# Fitting a minibinder to a DUF6318 protein

The binder covers a surface where helices and strands of the target meet, mixing aromatic side chains with polar and charged ones. The target is a DUF6318 domain-containing protein from Ruania, and the binder is a helical miniprotein of 65 residues. All structures and outcomes here are computed, not measured.

Target sequence: MAMEKESVEGAIAAAEYFMRLYPYIYASGEFTEWDAIVDEDRCENFCATARSGAVDLHAGGGYAVGGAVEVLSADGGGPYDDQEVDDVYIVELELSFESSEDVRSDGTREHYDGAERSARVALIWVDDRWRVIDAWNHEAES

Starting binder: NKLVEILLSLLKIFDPKEYKKYKKEKKEGNDELMEKVFKKAFKEWPRFGKTMYKKYLKVKKEEEK

Co-folded model of the target and the binder:
Amino acid sequence: MAMEKESVEGAIAAAEYFMRLYPYIYASGEFTEWDAIVDEDRCENFCATARSGAVDLHAGGGYAVGGAVEVLSADGGGPYDDQEVDDVYIVELELSFESSEDVRSDGTREHYDGAERSARVALIWVDDRWRVIDAWNHEAES
Amino acid sequence: NKLVEILLSLLKIFDPKEYKKYKKEKKEGNDELMEKVFKKAFKEWPRFGKTMYKKYLKVKKEEEK
């Protein structure tokens, strides 16, 4: 698997895997795989917010359906020395999100339309595995 | 300031141009910029937006009473 080696191709595979975990944590309330790849201390904005939302949904007895992620294109670079972290890889993804629905225990349902989005994921290779240290969902920065 | 932290968090993800500008020079009208960036969040990443909005409302309530 490309994800098992330190390379730009490996970083891309890890970023794609990370993005597929996003709908999974909302659907399942299972965080084992998410916690294994997320550097919670560094990815305190996007990752922590996403996890908190999934926890709240499942704590209330709810779950999500749908929301599958398709990678339309991927481009990666690295390693770079940036900020306080050495050897950072940056992956830019174009993603298609399937529509999804949050189902709550009280019978309430909330629908989220599908969409195509750009995402940028920052990763490091530590202890023979990838760690996600930040993520953005925005237009590419010039 | 917890409201500023929320604003910076949203801007970093949804409007990095404005994030850099805001960090360099504090802007007046934080409420207007907050509303603008929440609209982007709700459109682009609605679950993230919802989670952050709950946090925003909680902080706003604490600062008012």
């Amino acid at each position: 698997m490309a994800m098992e080696k330190e390379s730009v191709e490996g970083a891309i595979a890890a970023a794609e895997y990370f993005m597929r975990l996003y709908p999974y944590i909302y659907a399942s309330g299972e965080f084992t795989e998410w916690d294994a790849i997320v550097d919670e201390d560094r990815c305190e904005n996007f990752c922590a917010t996403a996890r908190s939302g999934a926890v709240d949904l499942h704590a209330g007895g709810g779950y999500a359906v749908g929301g599958a992620v398709e990678v339309l294109s991927a481009d990666g670079g690295g390693p770079y020395d940036d900020q306080e972290v050495d050897d950072v890889y940056i992956v830019e993804l174009e993603l298609s999100f399937e529509s999804s629905e949050d189902v709550r225990s009280d019978g309430t349902r909330e629908h989220y339309d599908g969409a195509e989005r750009s995402a940028r994921v920052a990763l490091i290779w530590v202890d023979d595995r990838w760690r996600v240290i930040d993520a953005w969902n925005h237009e590419a920065e010039s | 300031n917890k409201l500023v932290e929320i604003l910076l968090s949203l801007l970093k993800i949804f409007d990095p141009k404005e994030y850099k500008k805001y960090k360099k020079e504090k802007k007046e009208g934080n409420d207007e910029l907050m509303e603008k960036v929440f609209k982007k969040a709700f459109k682009e990443w609605p679950r993230f937006g919802k989670t952050m909005y709950k946090k925003y409302l909680k902080v706003k309530k604490e600062e008012e009473k």

Each candidate edits the reference, meaning the best design so far, and is compared with it. Edited residues always belong to the binder.

## Where helix 3 meets helix 4

The first candidate makes the edit E44->R at the end of helix 3, where E44 has a backbone hydrogen bond with target R117. With this edit, predicted affinity decreases. The binder no longer has a reliable placement, perhaps because arginine brings a long, positive side chain near the target's own arginine.

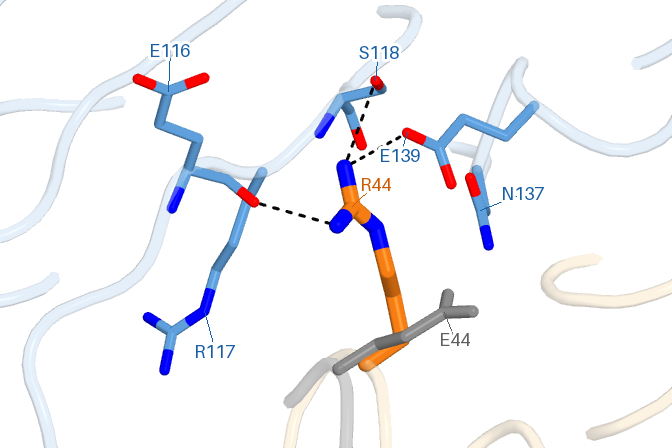
E44->R near target R117, N137 and E139, with the old side chain gray, the new one orange and target residues blue. Only one of the repeated predictions is pictured each time, with dashes for its possible hydrogen bonds; the discussion ignores those that don't recur across predictions.

P46->A replaces the proline that opens helix 4 and rests against target Y112. For this edit, modelled binding is lower, and the bound position is uncertain. Proline's ring may both cover the tyrosine and hold the backbone in shape, jobs that alanine does less well.

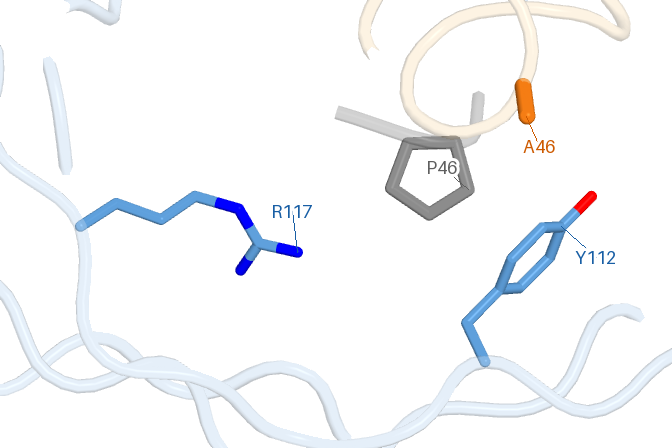
P46->A overlaid on the reference pose, beside target Y112 and R117.

K43->R and P46->V together change a lysine with a backbone hydrogen bond to target R117 and the proline against target Y112. This variant is expected to bind less tightly than the reference. Its contacts cannot be read reliably. The result fits a need for proline, though either edit could be responsible.

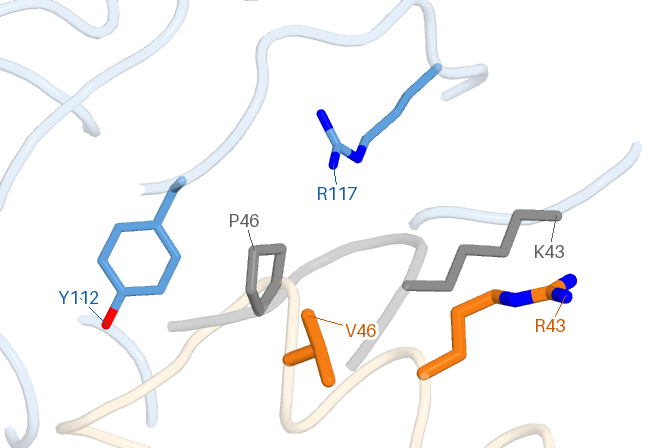
K43->R and P46->V overlaid on the reference pose, with target Y112 and R117.

## Helix 2 and the aromatic patch

P16->R alters a helix 2 residue that has no consistent contact with the target. The prediction marks this candidate as a better binder. R16 forms a salt bridge with target D134, lies against target W136, A140 and E141, and shares a hydrogen bond between backbones with A140. Binder W45 also gains contact with target M19. Arginine probably supplies the reach and charge to use this acidic edge. The candidate becomes the reference.

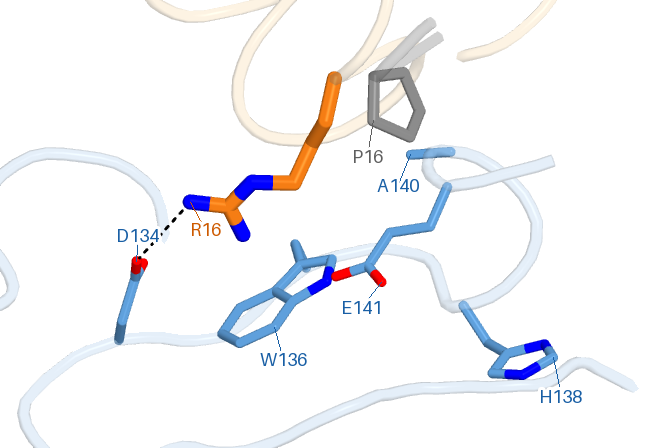
P16->R with target D134, W136, A140 and E141.

The next candidate pairs S9->D with R47->Y. In helix 1, S9 has a backbone hydrogen bond with target N45. In helix 4, R47 touches target Y26 and Y112, hydrogen bonds to target S100 and forms a salt bridge with target D102. The model reports severely impaired binding, with no dependable pose. Tyrosine cannot replace that salt bridge, a plausible cost, but the aspartate may also contribute.

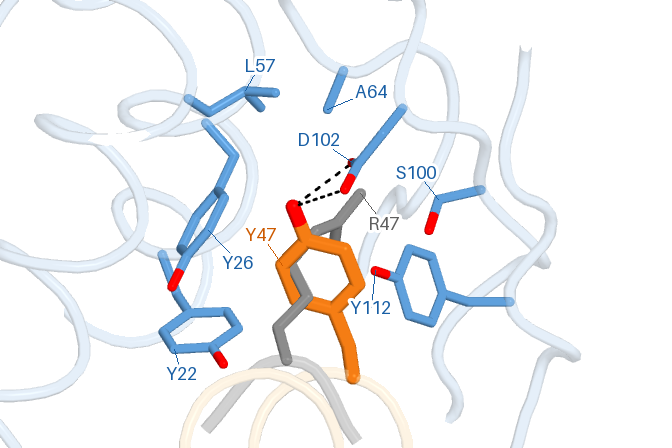
R47->Y among target Y26, S100, D102 and Y112.

R16->K and T51->L change the arginine paired with target D134 and a helix 4 threonine lying against target T49 and G53. Their computed effect on binding is strongly negative, and the binder's placement is unclear. Lysine keeps the charge but lacks arginine's flat end group, while leucine may crowd the target helix. The two explanations cannot be separated here.

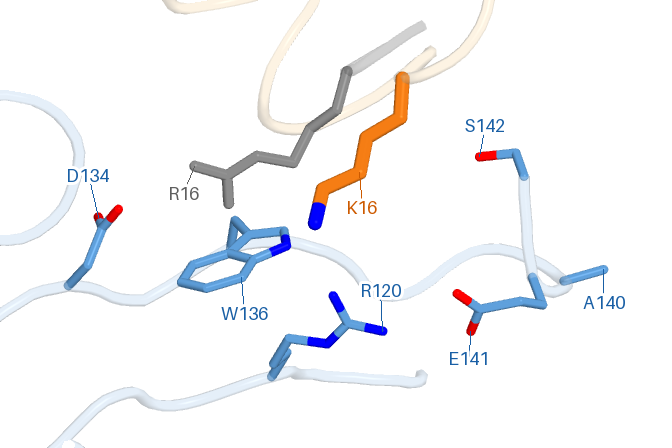
R16->K beside target D134, W136, A140 and E141.

R16->F replaces the same partner of target D134, this time alongside W45->F. W45 sits in the loop before helix 4 and nestles among target M19, Y22, F46, F97 and R117. With both edits, affinity is predicted to fall. No trustworthy complex emerges. Phenylalanine cannot form a salt bridge at 16 and may underfill the pocket at 45.

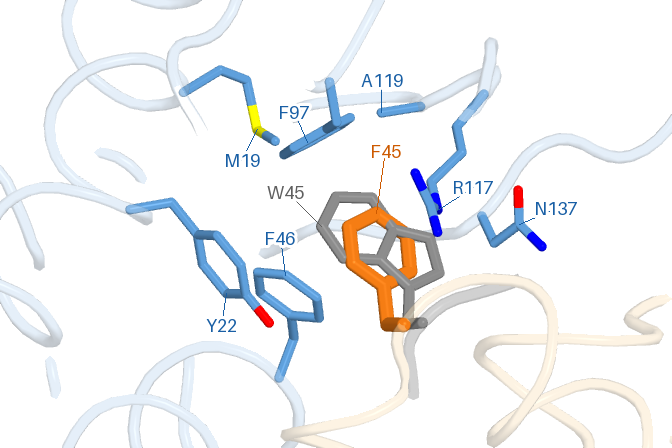
W45->F among target M19, Y22, F46, F97 and R117.

## Along helix 4

F48->L trims a helix 4 side chain that presses on target F46 and T49. For this edit, predicted binding is much higher. L48 keeps both contacts and adds target A50. Elsewhere, the hydrogen bond from binder S9 to target N45 no longer uses the backbone, binder K12 gains contact with N45, and binder R16 loses its backbone bond to target A140. The smaller leucine probably lets the helices settle together more comfortably. The new reference carries R16 and L48.

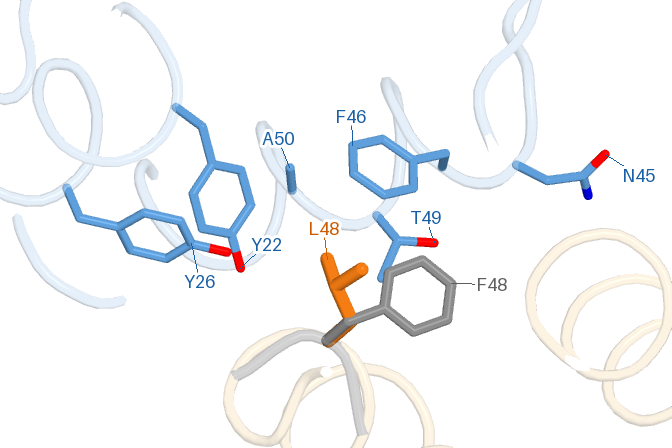
F48->L against target F46, T49 and A50.

R16->F and R47->I remove two arginines, which form salt bridges with target D134 and D102 respectively. The variant is expected to bind far less tightly than the reference. F16 finds no lasting partner. I47 still touches target Y26 and Y112 but loses the bonds to target S100 and D102. Although binder K12 picks up target D134, hydrophobic replacements seem unable to make up for the combined polar losses.

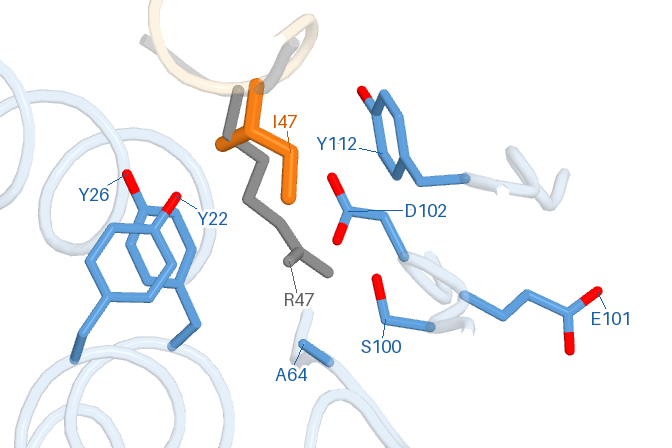
R47->I with target Y26, S100, D102 and Y112.

M52->I changes a helix 4 residue touching target T49. The prediction labels this a roughly neutral change, so M52 stays. Isoleucine touches the same threonine, suggesting that either hydrophobic shape serves.

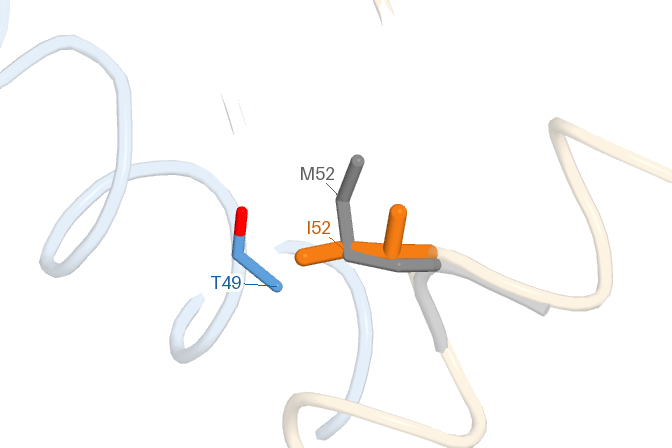
M52->I beside target T49.

## Helix 1 and the edges of the interface

K12->D and P46->E put acids in place of the helix 1 lysine against target N45 and the proline against target Y112. The model indicates greatly impaired binding and cannot place the binder with confidence. D12 may be repelled by nearby target E44 and D134, and the loss of proline may again matter.

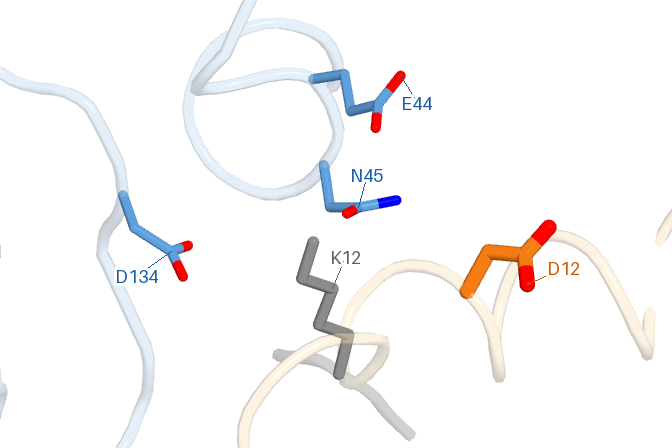
K12->D overlaid on the reference pose, near target E44, N45 and D134.

F14->S and K17->W alter a helix 1 residue touching target N137 and a helix 2 lysine in a salt bridge with target E141. The predicted effect on binding is sharply negative. S14 only grazes target N137, while W17 loses the salt bridge and just brushes target E139. Lost packing, lost charge pairing or both could explain the drop.

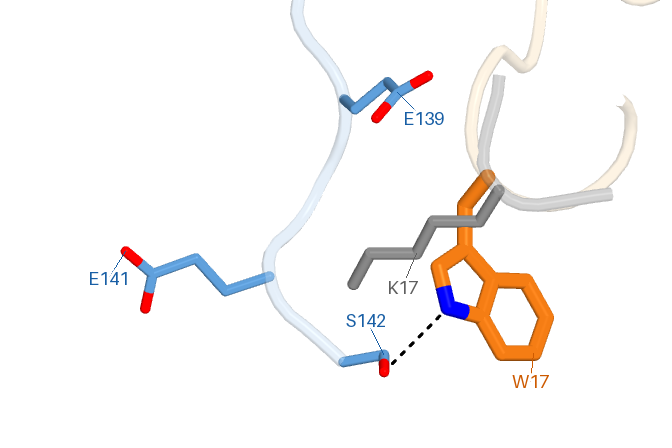
K17->W near target E139, E141 and S142.

I13->L reshapes a helix 1 residue that rests on target N45 and F46 and whose backbone bonds to that of target N137. With this edit, computed affinity stays about level. Leucine keeps all these contacts, which probably explains the tolerance. The reference retains I13.

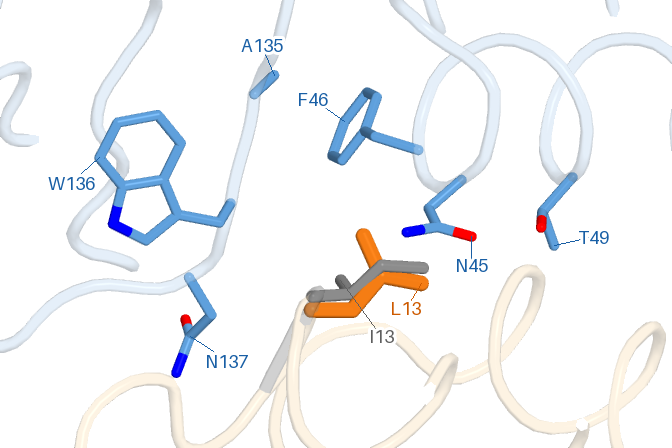
I13->L with target N45, F46 and N137.

G29->F and E44->T come together. G29 is a loop residue without a steady target partner, while E44 touches target N137 and has a backbone hydrogen bond with target R117. For this pair, modelled binding is higher. T44 keeps both contacts, F29 stays unengaged, and binder L48 gains target Y22. Removing an acid near target E139 might help, as might a change in the loop, but the contacts do not settle the cause. Both edits join the reference.

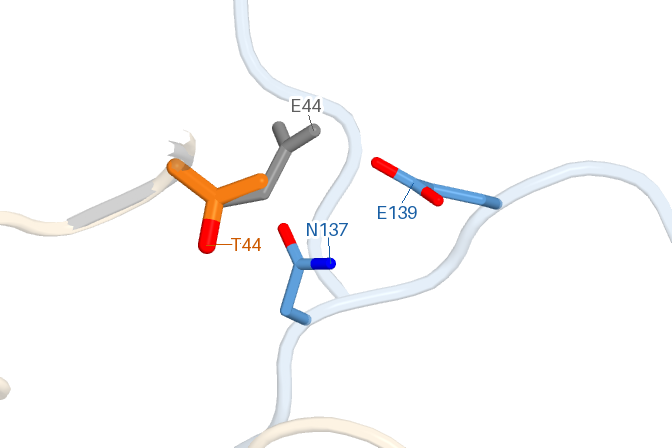
E44->T near target N137 and E139.

## Helices 1 and 4 and the outer positions

T51->V swaps a hydroxyl for a methyl group on the residue against target T49 and G53. This variant is predicted to bind about as well as the reference. Valine keeps target T49 but loses G53, and binder L48 loses target Y22. Its similar size and branching may be enough here. T51 remains.

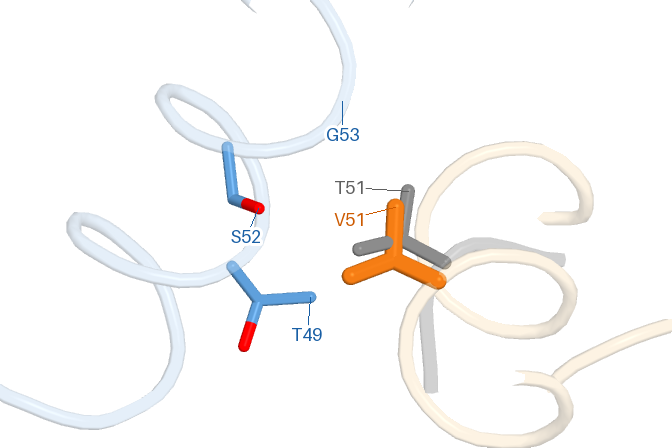
T51->V beside target T49, S52 and G53.

E28->K reverses the charge of a loop residue that makes no regular target contact. The computed verdict is a neutral change, and the edit is not kept. Lysine also stays clear of the target, presumably leaving its charge with little influence.

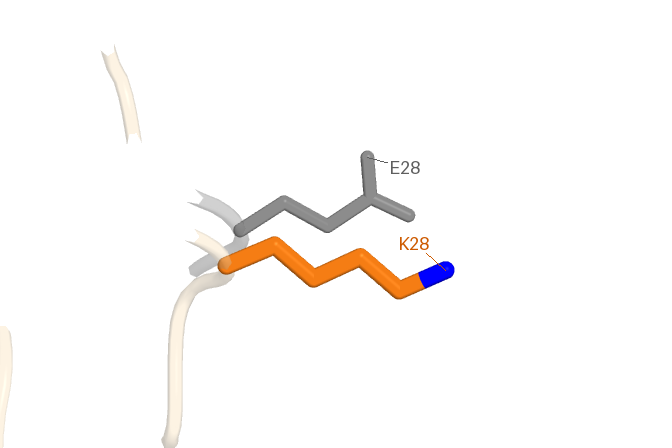
E28->K, with no target residue near enough to be drawn.

K12->R enlarges the positive side chain touching target N45. The model reports essentially unaltered binding. R12 adds a hydrogen bond to target N45 and a salt bridge with target D134, while binder L48 loses target Y22. Since binder R16 already pairs with D134, another partner may add little. The reference keeps K12.

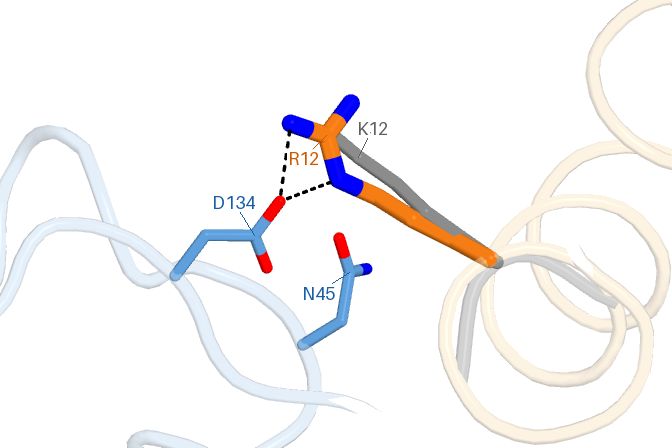
K12->R with target N45 and D134.

K40->Y and T51->N change a helix 3 lysine that skims target E139 and the threonine against target T49 and G53. Their modelled effect on binding is strongly negative. Y40 hydrogen bonds to target N137 and N51 to target Y26, but position 51 gives up its packing. Binder T44 also loses target N137, and binder L48 loses target Y22. The new hydrogen bonds apparently fail to repay the lost fit, though neither edit is isolated.

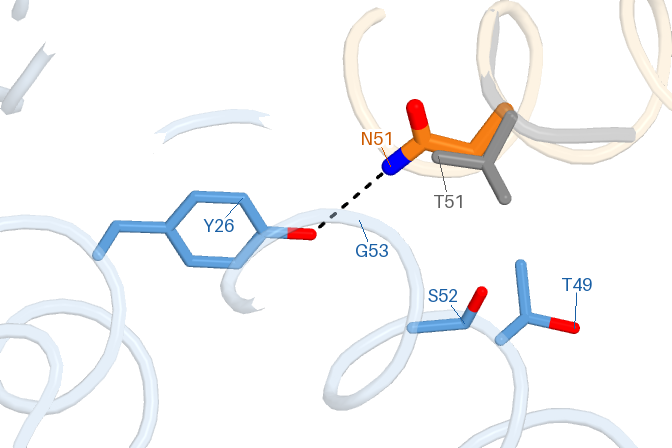
T51->N among target Y26, T49, S52 and G53.

K12->R and T51->V combine edits to the residues touching target N45 and target T49 and G53. With both in place, predicted affinity holds about steady. R12 touches target N45 and pairs with target D134, V51 keeps only target T49, and binder L48 again loses target Y22. These separately neutral edits show no sign of helping each other, and neither is adopted.

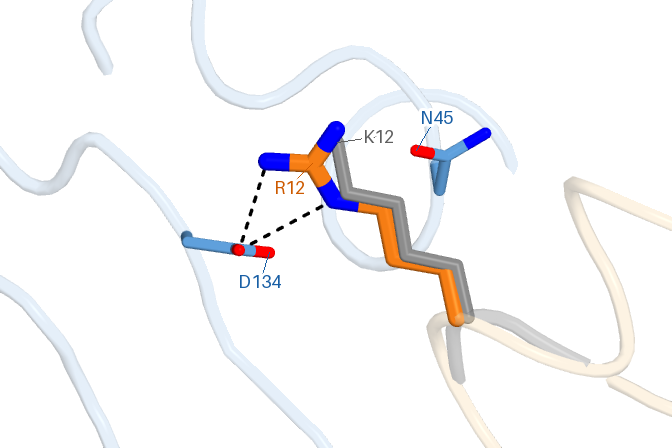
K12->R, made alongside T51->V, near target N45 and D134.

## The whole interface

The best design carries P16->R, G29->F, E44->T and F48->L. It is predicted to bind far better than the starting binder, and its interface is modelled with confidence.

Final binder: NKLVEILLSLLKIFDRKEYKKYKKEKKEFNDELMEKVFKKAFKTWPRLGKTMYKKYLKVKKEEEK

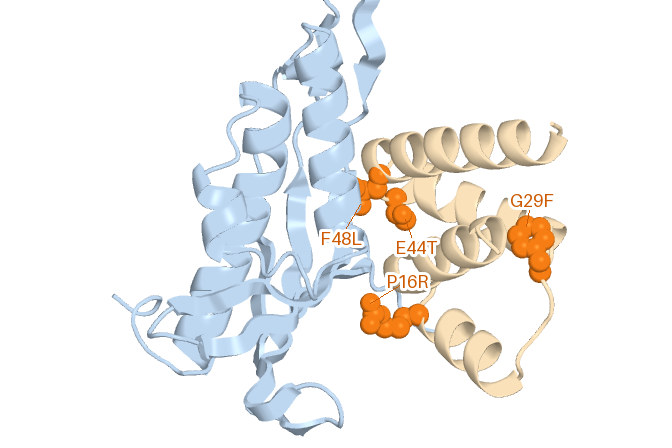
The final complex, with the target pale blue, the binder pale orange and side chains that differ from the start as orange spheres.

The predictions favor a binder centered on positions 45 to 48: tryptophan in the target's aromatic pocket, proline against target Y112, arginine reaching target S100 and D102, and leucine in preference to phenylalanine against the target helix. Arginine at 16 adds an anchor at target D134 and W136. Single edits support R16, P46 and L48, whereas the case for W45 and R47 rests on contacts and paired edits.

Around this core, the predictions accept isoleucine or leucine at 13, methionine or isoleucine at 52, lysine or arginine at 12, and a small branched side chain at 51. T44 and F29 are favored as a pair.

The predictions disfavor arginine at 44 and the loss of proline at 46. With less certainty about the individual edits, they also argue against removing the salt bridges at 16, 17 and 47, shrinking F14 or W45, placing acids at 9 or 12, and using leucine or asparagine at 51. Overall, they favor close hydrophobic fit at the center and positive side chains that reach the target's acidic edges.